# Mutating a minibinder against a DUF3805 domain-containing protein

The target is a DUF3805 domain-containing protein from a Marinimicrobia bacterium.

Target sequence: MENHLLNDYGWTLKIPWGYEVIVDSSEQQLFWIGREMPFRWLAVHWRDGAIVENYDSAKEFIMGFPLEYFKNIQYSAEYFKLFTTNKFNQRLAWKVNGLWESIDDTQGGPFLAYLFYDGITDKTYYIHAMVFHPGSNKVIHLQQLDLIARSFTVDN

Starting binder sequence: MDKFRERLKELLKVFFEIMDDEDREEILEEFGLDEEDLIEYLAEELEKFFEGHAKLLERVEKALKDGASNLKLAMIISTAIRIIRRRRR

Structure prediction before any mutation:
Amino acid sequence: MENHLLNDYGWTLKIPWGYEVIVDSSEQQLFWIGREMPFRWLAVHWRDGAIVENYDSAKEFIMGFPLEYFKNIQYSAEYFKLFTTNKFNQRLAWKVNGLWESIDDTQGGPFLAYLFYDGITDKTYYIHAMVFHPGSNKVIHLQQLDLIARSFTVDN
Amino acid sequence: MDKFRERLKELLKVFFEIMDDEDREEILEEFGLDEEDLIEYLAEELEKFFEGHAKLLERVEKALKDGASNLKLAMIISTAIRIIRRRRR
């Protein structure tokens, strides 16, 4: 798995045991993994070049992602905190903390995401992580997904 | 390259301004320099770095020619800064 990502896409993650691949598509530029108990998703999406100009374009890109690629998921506009950080693998990145919700408004939970440019690969990357664990503590599961996201590396 | 180095210093000032105080202090402690001295050091290191990374230099120069925002330019050069930081370890 890690070698396939590096060889074919130029980036990789350290994926723990128990995650399964939901989507692996160069056509969609999407890699999406998940596991159950509780339900946890992590997805990586990439675009060529440095495409994000400012806060508004970052927000537009991010808010559009779940509708385009997950179809039944959206991010809450009310619970959506977007800011820049230098704490993502010593990268300057847009970070989001927020809530996701199903389009039919029957499910929801927390998500976090990173949007950043990598000059070695000349690509913009979006990493999305979310948890569905109704009625229970979700923090530890988000922290585990964040560790997976922070394992992101490129071939140099 | 005098104009390019001065532009790099301006971008580095933006790069440090967008950090919160904790992040800024952490990187200053990492290098053992105050902000002014670190900007001078990193500007010199970036020039050396770009001599060995022509494609990334072309992207920075194209972005400057295209009038890219300071934030976008800071995001592009952050790759080089990250590599410089990791090489020190």
């Amino acid at each position: 798995m890690e070698n396939h990502l590096l060889n074919d896409y130029g980036w990789t993650l350290k994926i723990p045991w128990g995650y399964e691949v939901i989507v692996d598509s160069s056509e969609q530029q999407l890699f999406w993994i998940g596991r159950e108990m509780p339900f946890r998703w992590l997805a990586v999406h990439w675009r060529d070049g440095a495409i994000v100009e400012n806060y508004d374009s970052a927000k537009e890109f991010i808010m559009g992602f779940p509708l385009e690629y997950f179809k039944n998921i959206q991010y809450s506009a009310e619970y959506f905190k977007l800011f820049t950080t230098n704490k993502f693998n010593q990268r300057l990145a847009w970070k989001v903390n927020g809530l996701w919700e199903s389009i039919d408004d029957t499910q929801g939970g927390p998500f976090l995401a990173y949007l950043f440019y990598d000059g070695i690969t000349d690509k913009t990357y979006y990493i999305h992580a979310m948890v569905f664990h109704p009625g229970s503590n979700k923090v530890i599961h988000l922290q585990q997904l964040d560790l997976i996201a922070r394992s992101f590396t490129v071939d140099n | 390259m005098d104009k390019f180095r001065e532009r790099l210093k301006e971008l580095l000032k933006v790069f440090f301004e967008i950090m919160d105080d904790e992040d800024r202090e952490e990187i200053l402690e990492e290098f053992g320099l105050d902000e002014e001295d670190l900007i001078e050091y990193l500007a010199e290191e970036l020039e050396k770095f770009f001599e060995g990374h022509a494609k990334l230099l072309e992207r920075v120069e194209k972005a400057l020619k295209d009038g890219a925002s300071n934030l976008k330019l800071a995001m592009i050069i952050s790759t080089a800064i990250r590599i410089i930081r990791r090489r020190r370890r």

All structures and outcomes here are computed predictions, and none has been tested by experiment.

## Lys72Glu

Would the Lys72Glu variant be preferred over the starting binder? No, the starting binder is predicted to bind far better.

In binder helix 5, Lys72 forms a salt bridge with target Glu53 and a hydrogen bond to the backbone of target Ala50. With glutamate there, no reliable complex emerges, plausibly because two negative charges would face each other.

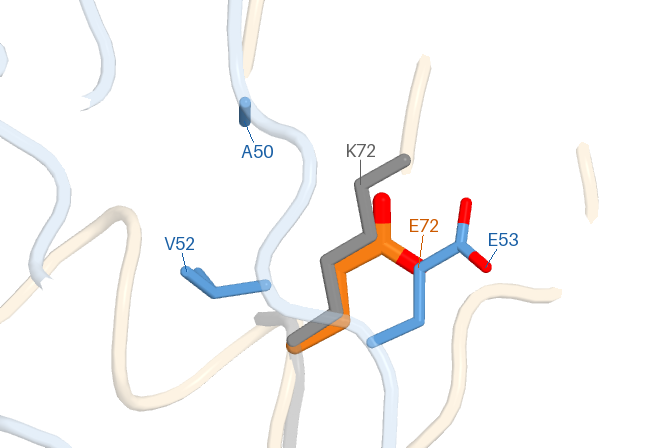
Lys72Glu near target Ala50, Val52 and Glu53, with the old side chain gray, the new one orange and target residues blue. Only one of the repeated predictions is pictured each time, with dashes for its possible hydrogen bonds; the text goes by what most predictions agree on, which may be fewer bonds.

## Glu22Met + Ser78Glu

Does Glu22Met + Ser78Glu weaken or strengthen binding? It greatly weakens predicted binding.

Glu22, in binder helix 2, pairs with target Lys87, while Ser78 in helix 5 grazes target Leu92. The variant's placement is uncertain. Removing a salt bridge or putting a charge beside a hydrophobic residue could each be responsible.

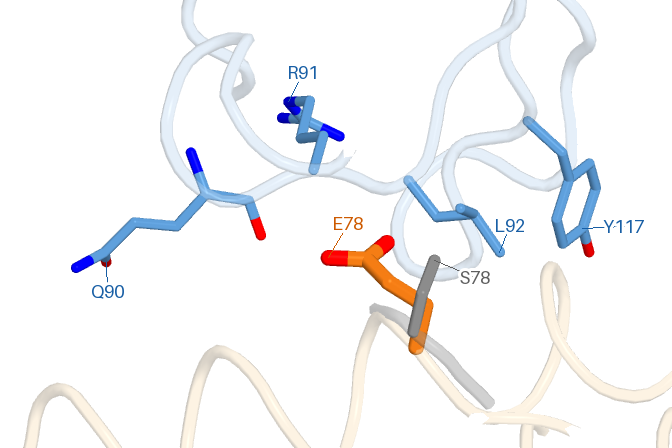
Ser78Glu near target Gln90, Arg91, Leu92 and Tyr117.

## Ile76Met

Does Ile76Met disrupt association with the target? No, predicted association improves greatly, and this variant becomes the parent sequence.

Both side chains reach from helix 5 to target Ala50 and Tyr117, but flexible, unbranched methionine may fit more comfortably. Elsewhere, binder Arg59 gains a hydrogen bond to target Tyr117 and binder Ser78 settles against target Leu92, although binder Glu22 loses its salt bridge.

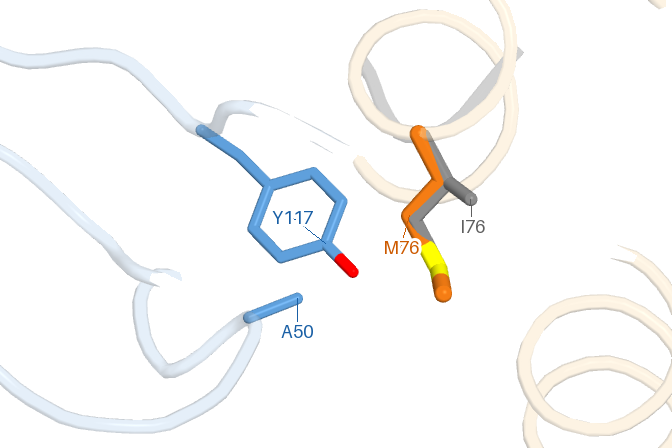
Ile76Met beside target Ala50 and Tyr117.

## Ala68Gly + Lys72Glu

Would Ala68Gly + Lys72Glu engage the target better than the parent sequence? No, the parent is expected to bind far better.

Ala68, in a binder loop, only brushes target Glu53, whereas binder Lys72 pairs with its charge. Again the variant cannot be placed reliably. Glycine may loosen the loop, but the charge reversal is the likelier cause, given its earlier effect alone.

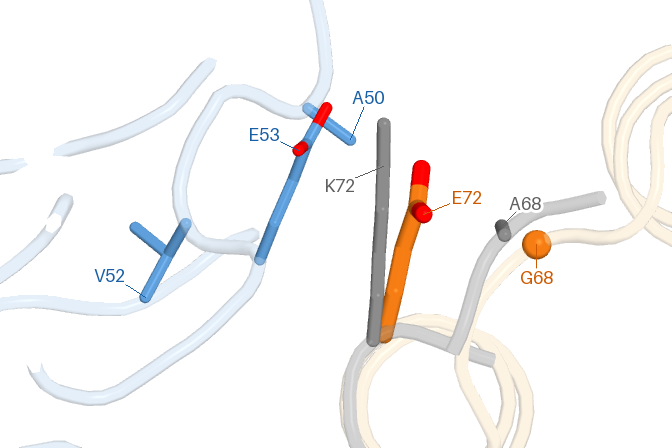
Ala68Gly + Lys72Glu near target Ala50, Val52 and Glu53.

## Leu56Phe

Does Leu56Phe weaken or strengthen binding? Neither; predicted binding is about the same, and the parent sequence stays.

Leucine and phenylalanine both rest against target Gly119 from binder helix 4, and binder Met75 picks up a contact with target Thr84. Glycine has no side chain, so a larger ring may find little extra to grip.

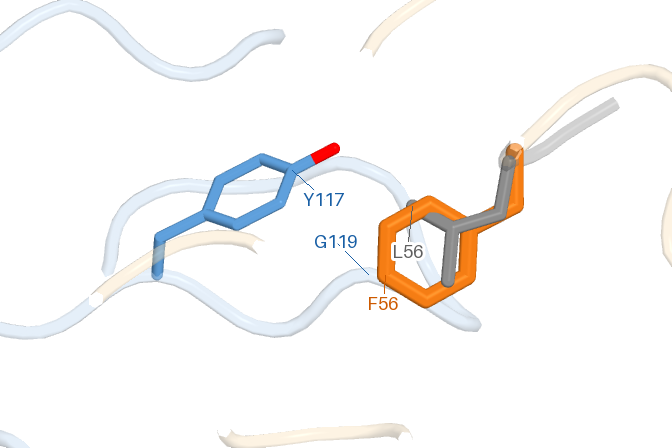
Leu56Phe beside target Tyr117 and Gly119.

## Arg89Ala

Does Arg89Ala disrupt association? No, modelled association is essentially unaffected, and the mutation is not carried forward.

Arg89, the binder's last residue, only skims target Gln90, and alanine makes no lasting contact. This terminal side chain appears to contribute little.

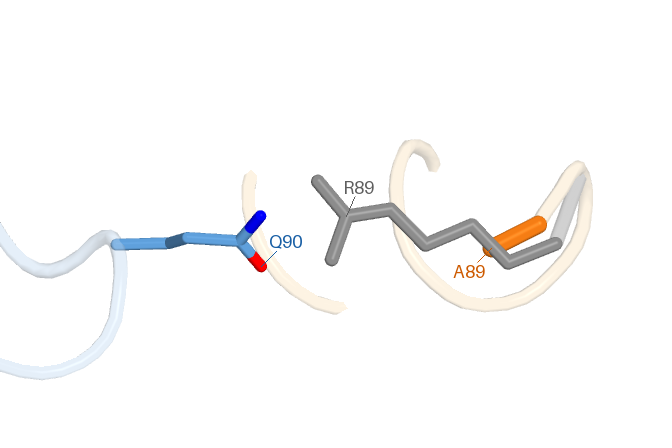
Arg89Ala near target Gln90.

## Leu56Ile + Met76Ile

Would Leu56Ile + Met76Ile be preferred over the parent sequence? No, the parent is predicted to bind better.

Binder residue 56 still meets target Gly119, and residue 76 still meets target Ala50 and Tyr117. However, the binder's Arg59 and Ser78 contacts that arrived with methionine disappear, and its Asp23 shifts its packing from target Lys87 to Asn86. Undoing Ile76Met probably explains the decline, though Leu56Ile is not tested alone.

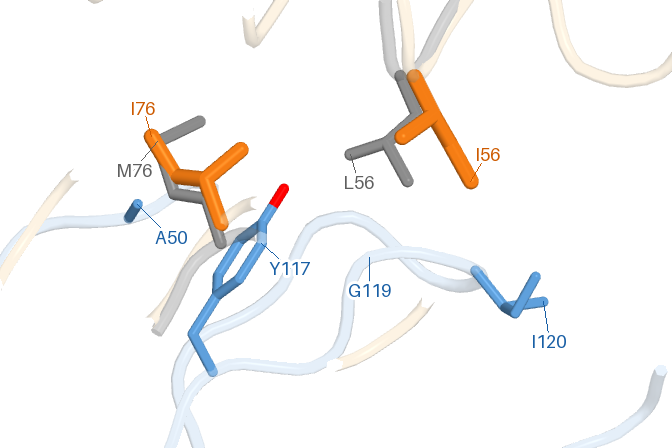
Leu56Ile + Met76Ile with target Ala50, Tyr117, Gly119 and Ile120.

## Arg59Met

Does Arg59Met weaken or strengthen binding? It sharply weakens computed binding.

From binder helix 4, Arg59 forms a salt bridge with target Asp122 and hydrogen bonds to target Tyr117 and the Gly119 backbone. Methionine still touches Asp122 but supplies neither charge nor hydrogen bond donors, which likely accounts for the drop. Binder Ser69 also loses a hydrogen bond to target Glu53, and binder Ser78 its packing against target Leu92.

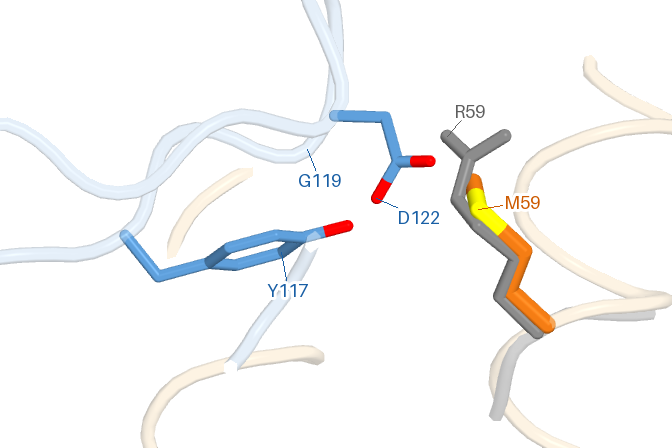
Arg59Met beside target Tyr117, Gly119 and Asp122.

## Ser69Ile

Does Ser69Ile disrupt association? Yes, predicted association is severely disrupted.

Ser69, in the loop before binder helix 5, hydrogen bonds with target Glu53, including its backbone. Isoleucine lacks the hydroxyl and keeps no stable contact. Other contacts shift too: binder Phe49 meets target Ile120, while binder Arg59 loses its hydrogen bonds to target Tyr117 and Gly119. This suggests that the small serine helps position the whole binder.

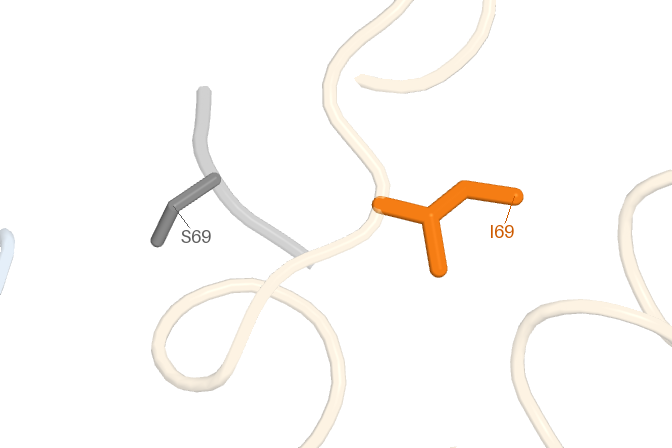
Ser69Ile with the old binder laid onto the new pose and no target residue close enough to draw.

## Met75Phe

Would the Met75Phe variant be preferred for engaging the target? Yes, it is predicted to bind better and becomes the parent sequence.

In binder helix 5, Met75 lies against target strand residues Leu92, Ala93 and Trp94. Phenylalanine keeps these and adds Thr84, so its broad ring probably covers this largely hydrophobic patch more fully.

Binder Ile18 and Asp23 gain hydrogen bonds to target Thr84 and Asn86 respectively, and binder Glu22 regains its salt bridge. The bond from binder Arg59 to target Tyr117 is lost, so it seems dispensable.

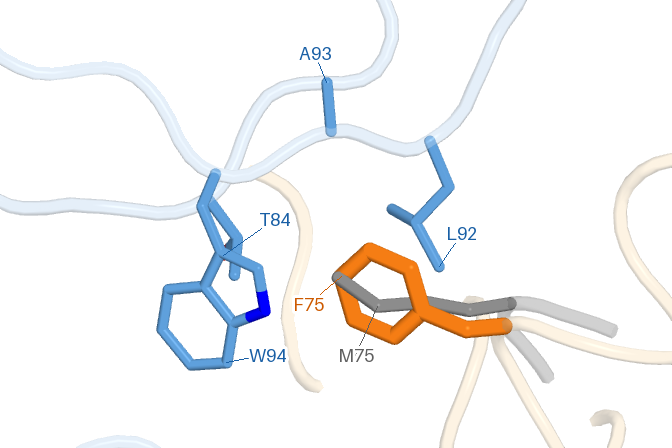
Met75Phe with target Thr84, Leu92, Ala93 and Trp94.

## Arg85Lys

Does Arg85Lys weaken or strengthen binding? It weakens predicted binding by a wide margin.

Arg85, late in binder helix 5, leans on target Gln90, while lysine holds no persistent contact. Both are positive, so arginine's longer reach and flat guanidinium group probably matter more than charge alone.

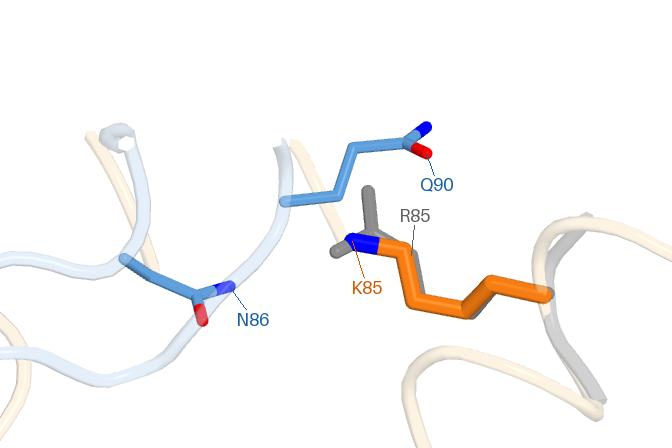
Arg85Lys near target Asn86 and Gln90.

## Glu30Trp

Does Glu30Trp disrupt association? Yes, modelled association is weaker.

At this position in binder helix 2, either residue only grazes target Gln90. Elsewhere, the recently gained hydrogen bonds from binder Ile18 and Asp23 vanish, as does the contact between binder Leu71 and target Asn54. The contacts at position 30 do not explain these losses.

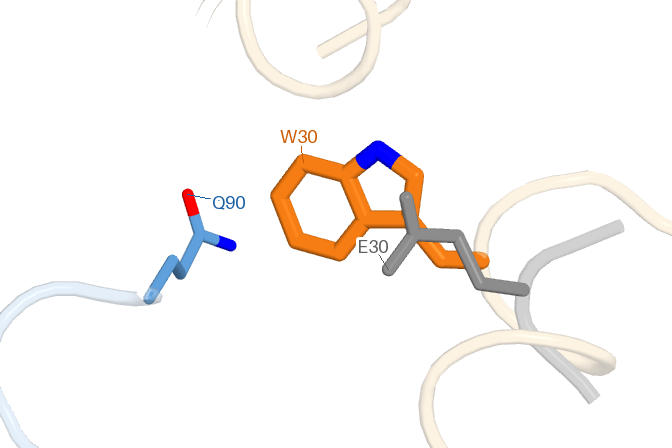
Glu30Trp near target Gln90.

## Phe15Leu

Would Phe15Leu be favored over the parent sequence? No, the parent is expected to bind far better.

Leucine, like phenylalanine, reaches target Leu92 from binder helix 1. Yet the binder's Ile18, Asp23 and Leu71 lose the same contacts as in the previous variant. The larger ring may brace this part of the binder, though the contacts alone do not explain the size of the drop.

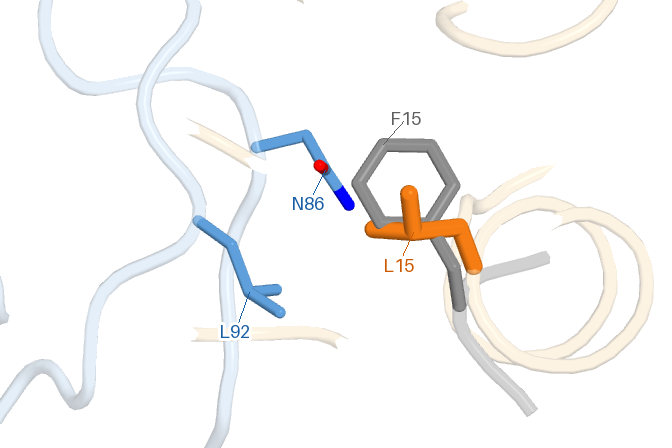
Phe15Leu near target Asn86 and Leu92.

## Met19Leu + Leu56Gln

Does Met19Leu + Leu56Gln weaken or strengthen binding? It strengthens predicted binding, and both mutations enter the parent sequence.

Binder loop residue 19 touches target Asn86 before and after, and binder residue 56 stays against target Gly119. Leucine is less flexible than methionine, and glutamine tolerates water better than leucine, but the contacts reveal no cause for the gain. Neither mutation can be credited alone.

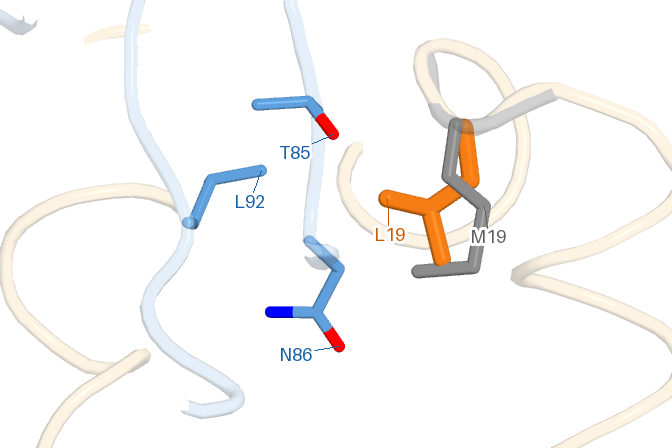
Met19Leu near target Thr85, Asn86 and Leu92.

## Arg82Thr + Arg85His

Does Arg82Thr + Arg85His disrupt association? Yes, computed association is weaker, so the parent sequence stays.

In binder helix 5, Arg82 hydrogen bonds to the backbone of target Asn89 and lies along target Gln90 and Arg91, despite the latter's like charge. Threonine reaches only Gln90, bonding to its backbone. Histidine at binder position 85 still touches Gln90 but lacks arginine's hydrogen bond to target Asn86.

Binder Glu26 also replaces Asp20 in pairing with target Lys87, and binder Ile83 leaves target Ile120. Shorter side chains may span the target's loop less well, though the two mutations' effects cannot be separated.

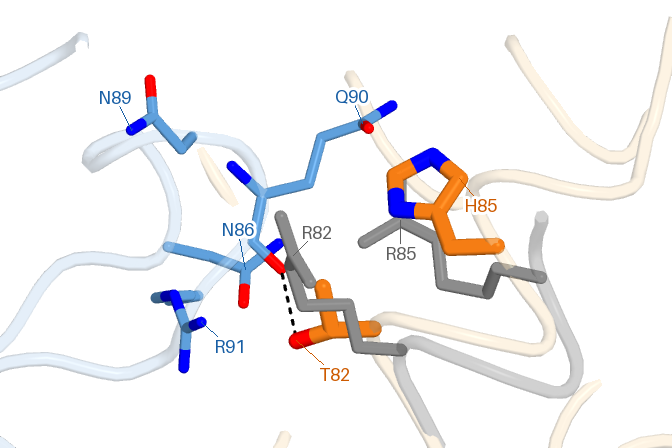
Arg82Thr + Arg85His with target Asn86, Asn89, Gln90 and Arg91.

## Ile76Met + Met75Phe + Met19Leu + Leu56Gln

The best design carries these four mutations. Its modelled interface is confident, and it is predicted to bind far better than the starting binder.

Final sequence: MDKFRERLKELLKVFFEILDDEDREEILEEFGLDEEDLIEYLAEELEKFFEGHAKQLERVEKALKDGASNLKLAFMISTAIRIIRRRRR

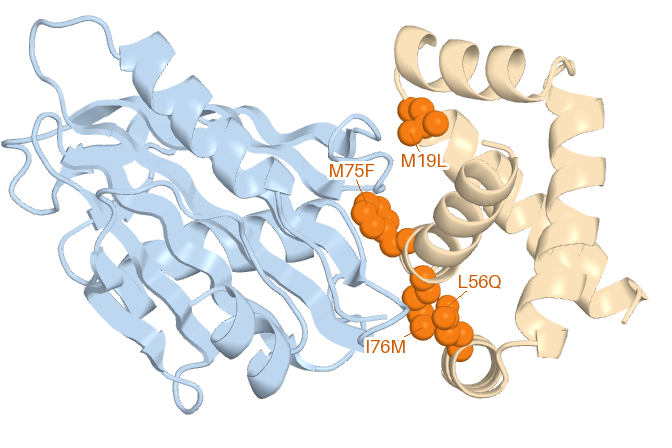
The final complex, with the target pale blue, the binder pale orange and side chains that differ from the start as orange spheres.

## What this target wants from a binder

The predictions favor a well-fitted hydrophobic center. That means an aromatic ring at binder position 75 against target Leu92 and Trp94, methionine over isoleucine at 76 against target Ala50 and Tyr117, and phenylalanine over leucine at 15.

Around that center, they favor specific polar partners: binder Lys72 and Ser69 for target Glu53, binder Arg59 for target Asp122 and the Gly119 backbone, and binder Arg85, perhaps with Arg82, along the target's Gln90 loop. The best design also keeps acidic residues facing target Lys87.

Binder positions 56 and 89 look more tolerant. The predictions argue against a negative charge at 72, hydrophobic replacements at 59 or 69, tryptophan at 30, and shortening Arg85, even when its charge is preserved.